# A minibinder against a Chloroflexota PqqD family protein

## The starting design

The starting design was an 84-residue minibinder directed at a PqqD family protein from unclassified Chloroflexota. All structures and binding effects described here were inferred by computation, and none was observed in an experiment.

Target sequence, possibly one domain of the protein: MPDQITDPLDQIYTKDPAIVARQIAGEMILVPIRQNVGDLESIYLLNETAVFAWQLLDGSITLADIRNRITNEFEVDEQNAGQDLLELMADLERVGAVVKV

Starting binder sequence: NPEELSDGVFKSKKALEKFPKELREALGEELLEKGAKTAEELKRESREIIRKIQKKNPNIEITFEVERLSEGLTQITFRFRQLN

The predicted pose of the binder on its target:
Amino acid sequence: MPDQITDPLDQIYTKDPAIVARQIAGEMILVPIRQNVGDLESIYLLNETAVFAWQLLDGSITLADIRNRITNEFEVDEQNAGQDLLELMADLERVGAVVKV
Amino acid sequence: NPEELSDGVFKSKKALEKFPKELREALGEELLEKGAKTAEELKRESREIIRKIQKKNPNIEITFEVERLSEGLTQITFRFRQLN
């Protein structure tokens, strides 16, 4: 039986609408608007490269396309950009900031 | 009135929920304005901001942790505890 090979960079993500984003000087904070009565509340800071990726998450572009735009805009090689992007998406998904389309 | 007292004393669950959200937004914005780039800088700036807020809100204890999750993504987790 042949194995199915799925490239995670073919995935498409979009922003969760329950996240408020504020951009300052090329960086950004993400603030979940869901209220929690527990002891823990979190915010997330994105650096310039992560902001660049975040702003492209509109539900219409693959991670492979975003990776290519990152390598065109920043001094990072294609392999590291792809790996960093996959890790970023996994963490953003885990914290509820993005969802797979 | 609960909204006026939220600057110094939390009196209801609704006021407490609103206050942490606004506090998180203010903390995040001030941290970005100061331009902290390292975990140590983020911890130092967060401590200073929190100290100012707790001076105006002595009934609240605020603690925090800073963790880098991914390249370019940092999480700051706050814990709010009402004293008294």

The binder's second strand lay alongside a target strand, with backbone hydrogen bonds running from binder G72, T74, I76, F78 and F80 to target N47, L45, I43, E41 and D39, respectively. Near one end of this pairing, binder L73 reached toward a target helix. The binder's first helix covered an adjoining surface that included target I24, I29 and V31. Salt bridges joined binder R24 to target E41, binder E29 to target R22, and binder K37 to target E27.

In each round, a binder replacement was made in the baseline, meaning the best design up to that point, and judged against it.

## The paired strand

Round 1 changed T to I at position 74, which was predicted to be harmless but brought no gain. Both residues made the same backbone hydrogen bond with target L45. Threonine and isoleucine branch at the beta carbon and suit strands, which may explain why the pairing was undisturbed. The baseline kept T74.

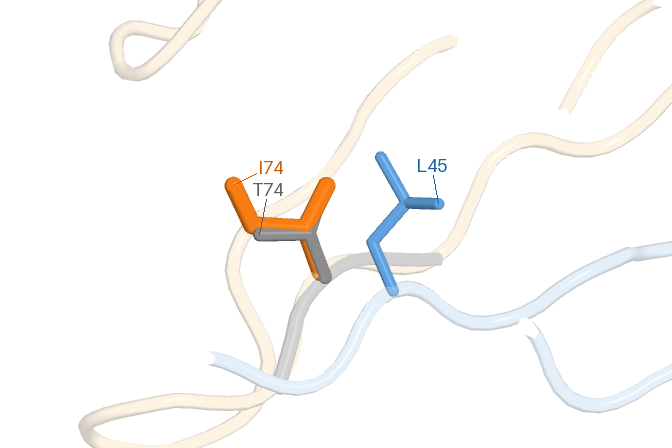
T to I at binder position 74 beside target L45, with the old side chain gray, the new one orange and target residues blue, as in all close-ups. Each close-up shows one of several predicted models, with close polar atoms joined by dashes; some don't hold up in repeat predictions, and the text doesn't count them.

In round 2, I to F at position 76 was predicted to destabilize the complex. Isoleucine had rested against target I43 and L45, whereas phenylalanine kept only the backbone bond to I43. Binder K21 also lost touch with target I33. The larger, flat ring apparently could not settle where the branched side chain had fitted, and I76 stayed.

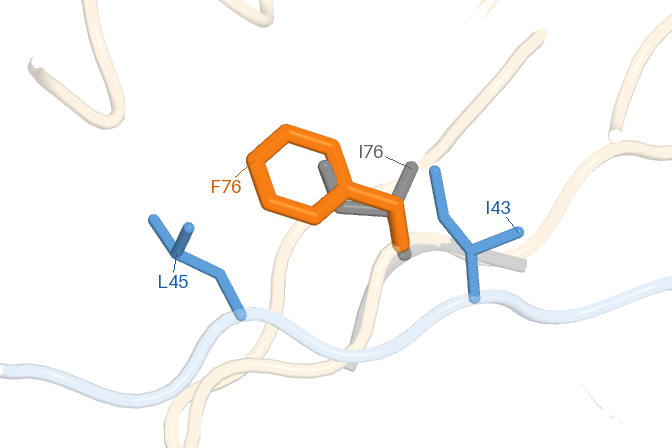
I to F at binder position 76, with target I43 and L45.

Replacing F with G at position 78 in round 3 was predicted to be very harmful. The backbone bond to target E41 survived, but the ring's contacts with target E41 and I43 disappeared, as did that between binder K21 and target I33. Glycine leaves nonpolar surface uncovered and makes a strand more flexible, and either could have contributed. The replacement was dropped.

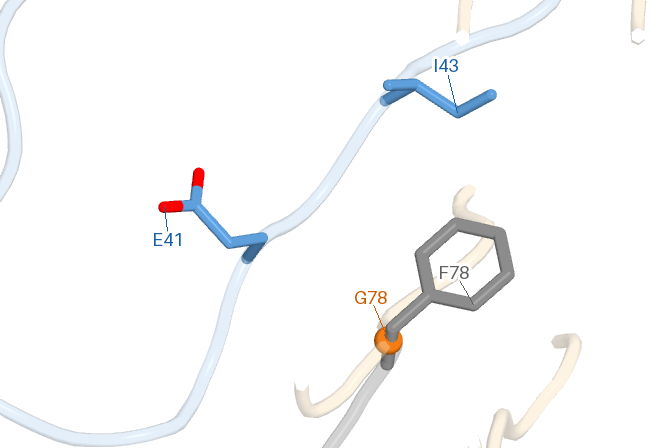
F to G at binder position 78, with target E41 and I43.

Round 4 tried L to D at position 73, and the variant was expected to be a much weaker binder. Leucine had sat in a hydrophobic cluster formed by target Y44, L46, L88 and L92. With aspartate, the binder could not be placed reliably, so its contacts were unknown. Burying a short, charged side chain among those residues would probably be costly. L73 remained.

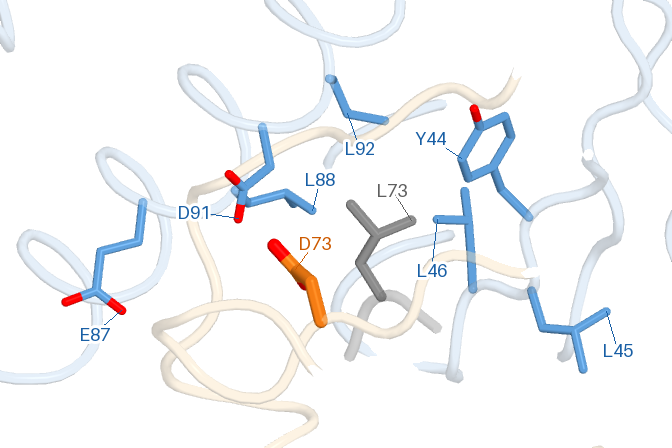
L to D at binder position 73, with the variant laid onto the earlier pose near target Y44, L46, L88 and L92.

The round 5 replacement, R to H at position 79, was predicted to be harmless. Arginine had lain against target D39 and L40, while the shorter histidine found no consistent partner. Those contacts therefore seemed to contribute little. With nothing gained, the baseline was unchanged.

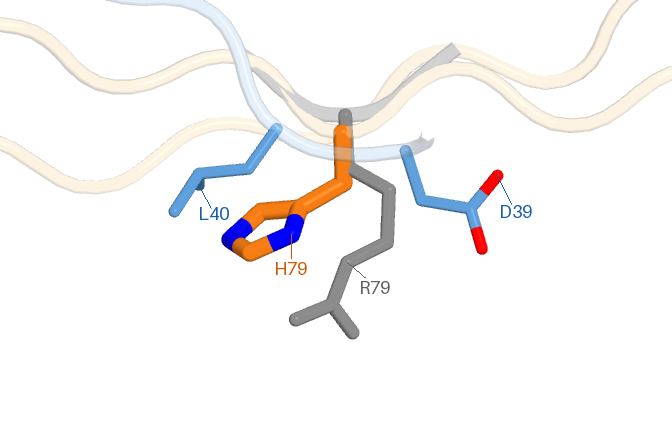
R to H at binder position 79, with target D39 and L40.

## The first helix and the hydrophobic cluster

In round 6, E to I at position 25 was predicted to stabilize the complex. This residue in the binder's first helix touched target V31 both before and after, so the difference probably lay in the chemistry of the contact. Isoleucine offers valine a nonpolar partner, whereas glutamate brings a charge that prefers water. The I25 design became the baseline.

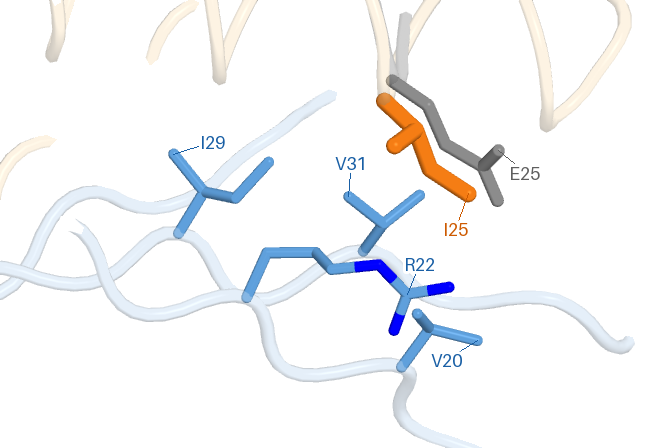
E to I at binder position 25, with target V20, R22, I29 and V31.

Changing G to I at position 28 in round 7 was predicted to be harmful. Glycine had only grazed target I29 and I43, and isoleucine made firmer contact with I29. Binder I25 also gained a contact with target R22, and binder R79 a salt bridge with target E41. However, binder R24 lost its contact with target V31 and its hydrogen bonds to the backbone of target P32 and S42. The added bulk may have shifted the helix from its seat, and G28 was retained.

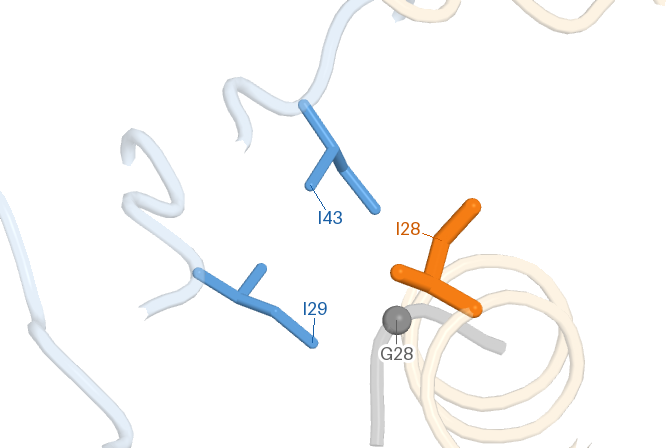
G to I at binder position 28, with target I29 and I43.

Round 8 replaced L with K at position 32, giving what was expected to be a weaker binder. Leucine had nestled against target I24, E27, M28 and I29. Lysine let go of M28 and I29, but reached target L45, formed a salt bridge with E27 and donated a hydrogen bond to the backbone of target L46. The new polar bonds apparently did not repay the cost of putting a charge in a largely nonpolar site. The baseline kept L32.

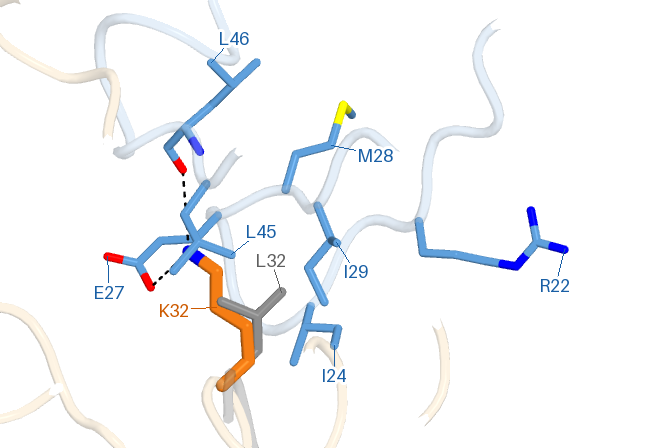
L to K at binder position 32, with target I24, E27, M28, I29, L45 and L46.

For round 9, L to Y at position 73 was predicted to destabilize the complex greatly. Tyrosine still touched target Y44, L46, L88 and L92, and extended to target D91. Meanwhile, binder L69 lost its contact with target Y44, and binder Q75 lost its hydrogen bond to that residue. The ring may have crowded its neighbours. Together with the aspartate result, this suggested a site sensitive to both size and polarity, and leucine stayed.

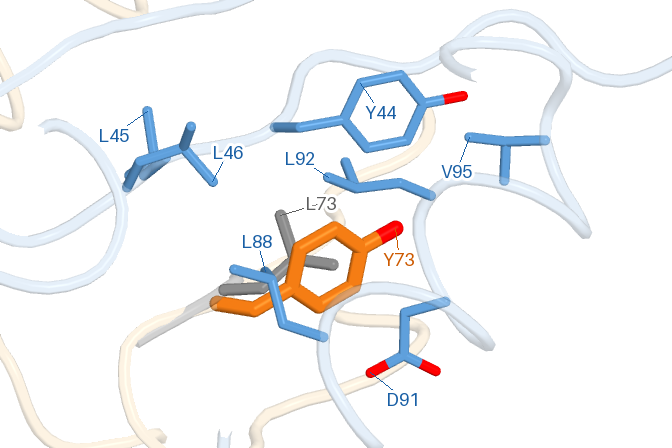
L to Y at binder position 73, with target Y44, L46, L88, D91 and L92.

In round 10, I to M at position 25 was predicted to be harmless. The longer methionine kept the contact with target V31 and also reached target V20, R22 and I29. This wider reach earned no advantage, suggesting that nonpolar character mattered more here than length. I25 remained in the baseline.

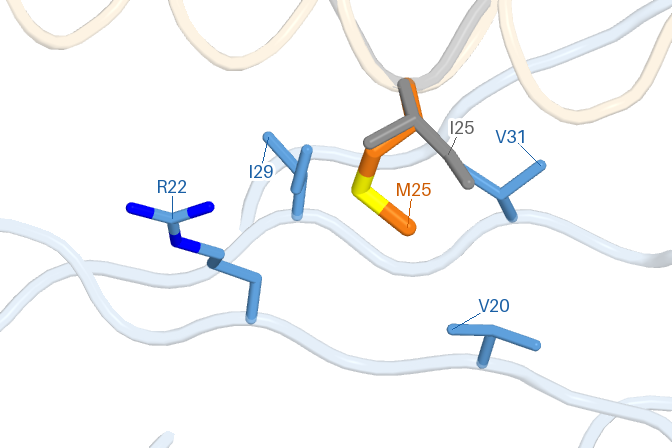
I to M at binder position 25, with target V20, R22, I29 and V31.

## The N terminus and the charged rim

Round 11 changed N to S at position 1 and was predicted to leave stability about the same. Neither residue made lasting contact with the target, as was plausible for a small polar residue at a free chain end. The replacement was not carried forward.

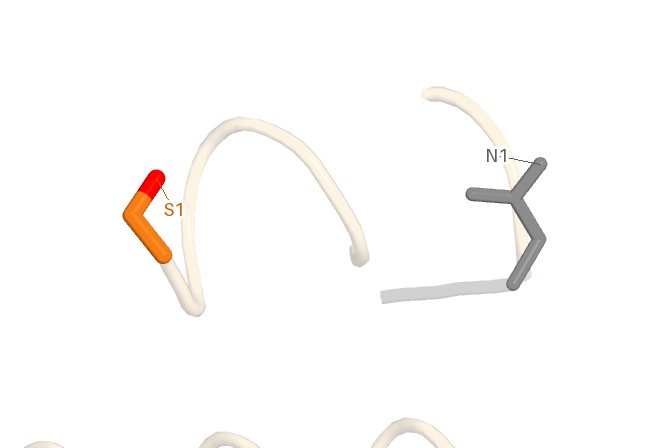
N to S at binder position 1, with the old binder laid onto the new pose and no target residue close enough to draw.

The replacement of K with L at position 37, in round 12, was predicted to be harmless. Lysine in this binder loop had formed a salt bridge with target E27, while leucine had no regular contact with the target. Salt bridges exposed to water often contribute little, which may have been the case here. The baseline kept K37.

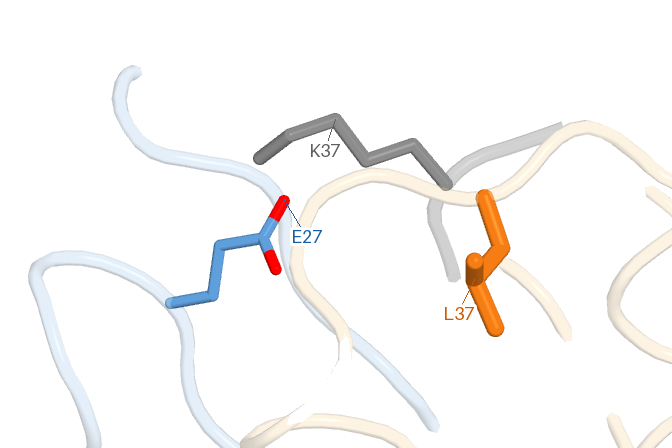
K to L at binder position 37, with target E27.

In round 13, P to K at position 20 was predicted to be helpful. Proline had made no persistent contact, but lysine lay along target E41 and formed a salt bridge with it. The positive charge suited this acidic spot, and removing proline may also have eased the geometry of the binder's first helix. This round could not separate the two effects. K20 joined I25 in the new baseline.

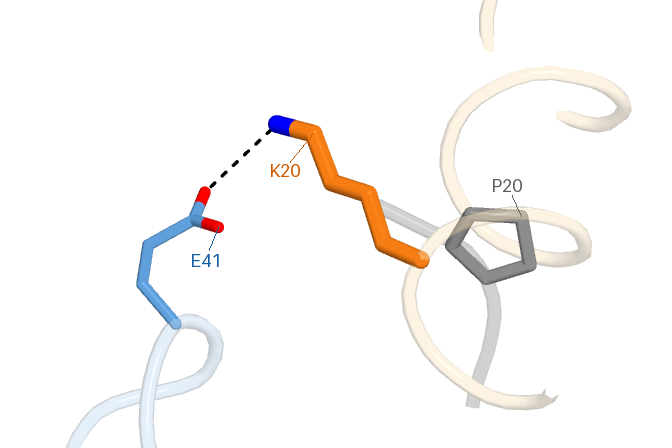
P to K at binder position 20, with target E41.

## Across the helix, strand and loop

Round 14 changed I back to E at position 25, and the result was expected to be a far weaker binder. Glutamate still touched target V31, but binder S70 lost a backbone hydrogen bond to target D91, and binder I76 lost contact with target L45. The direction agreed with round 6, again suggesting that a charge was poorly suited beside V31. I25 was kept.

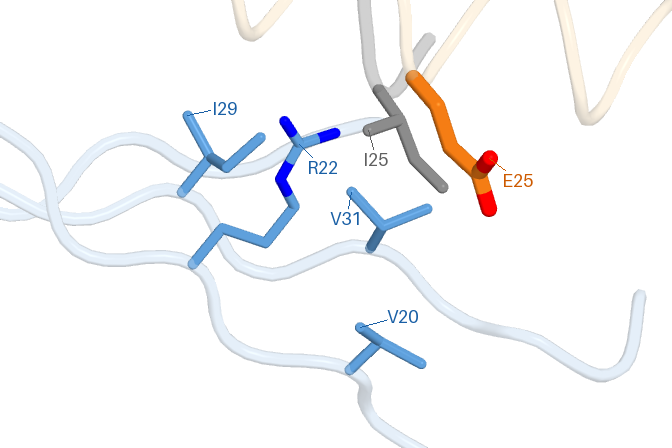
I to E at binder position 25, with target V20, R22, I29 and V31.

Round 15 repeated T to I at position 74, now alongside K20 and I25, and it was predicted to stabilize the complex. The backbone bond to target L45 was unchanged, and the backbone hydrogen bond from binder S70 to target D91 was lost, so the contacts did not explain the gain. Since the same replacement had been neutral in round 1, its benefit may have depended on the intervening changes. I74 entered the baseline.

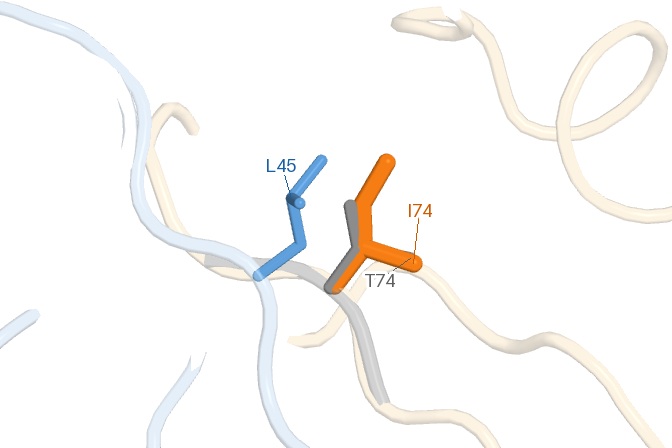
T to I at binder position 74, with target L45.

In round 16, F to K at position 78 was predicted to be strongly harmful. Lysine preserved the backbone bond to target E41, but formed no salt bridge with it and lost the ring's contacts with target E41 and I43. Binder E29 gained a contact with target I24, while binder K21 parted from target I33 and binder R24 lost its hydrogen bond to the backbone of target S42. As with glycine, the missing hydrophobic ring was the likely cause. F78 stayed.

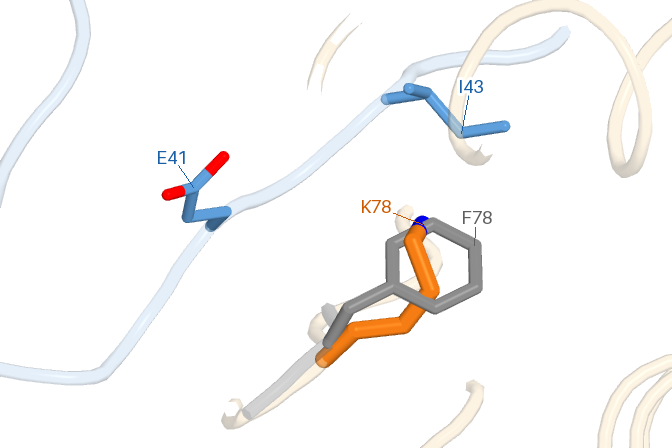
F to K at binder position 78, with target E41 and I43.

Round 17 exchanged K for R at position 37, which was predicted to be harmless, with no improvement. Both side chains lay against target E27 and formed a salt bridge with it. Given that leucine had also been tolerated, the position appeared permissive. The baseline was left as it was.

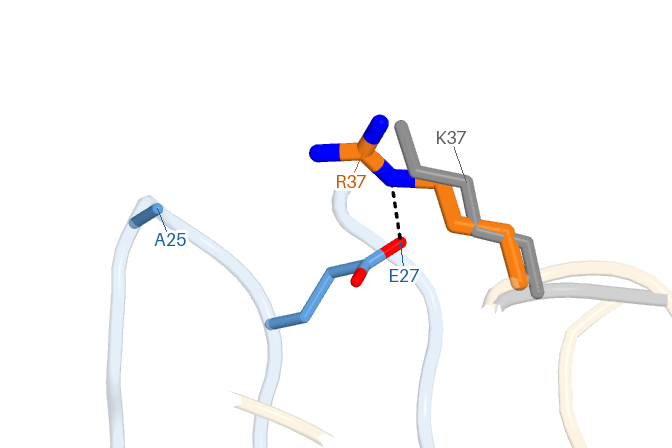
K to R at binder position 37, with target A25 and E27.

## The resulting complex

The best design overall carried P to K at position 20, E to I at position 25 and T to I at position 74. It was expected to be a much stronger binder than the starting design, and its interface was predicted with confidence. In this model, binder K20 touched target E41 without the salt bridge seen in round 13, leaving that bond uncertain.

Final binder sequence: NPEELSDGVFKSKKALEKFKKELRIALGEELLEKGAKTAEELKRESREIIRKIQKKNPNIEITFEVERLSEGLIQITFRFRQLN

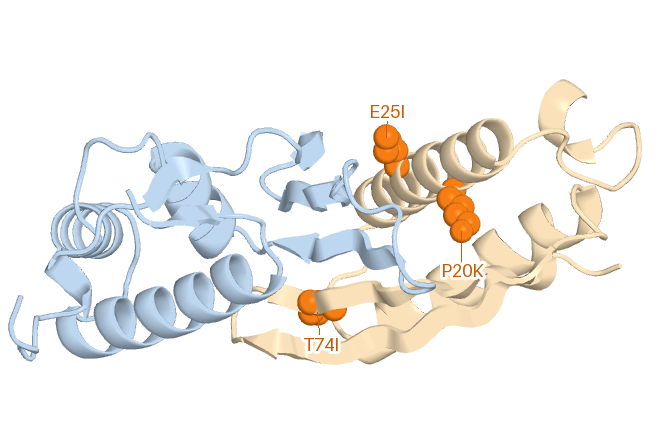
The whole final complex, with the target pale blue, the binder pale orange and side chains that differ from the start as orange spheres.

## What the target wants from a binder

The predictions favored a binder strand paired with the target's E41 to N47 stretch and supported by well-fitted hydrophobic side chains. These were binder L73 in the cluster of target Y44, L46, L88 and L92, binder I76 against target I43, and binder F78 over target E41 and I43. Isoleucine at binder position 74 helped only in the later background.

On the binder's first helix, the predictions favored isoleucine or methionine at 25 beside target V31, glycine at 28 where space seemed tight, and leucine at 32 against target I24 and I29. Lysine was preferred to proline at binder position 20, near target E41. Binder positions 1, 37 and 79 tolerated the replacements tried.

The changes predicted to be worth avoiding were charges at binder positions 25, 32, 73 and 78, loss of the ring at 78, and extra bulk at 28, 73 and 76. Additional contacts alone did not make a better design when the side chain's shape or polarity was a poor match for its site.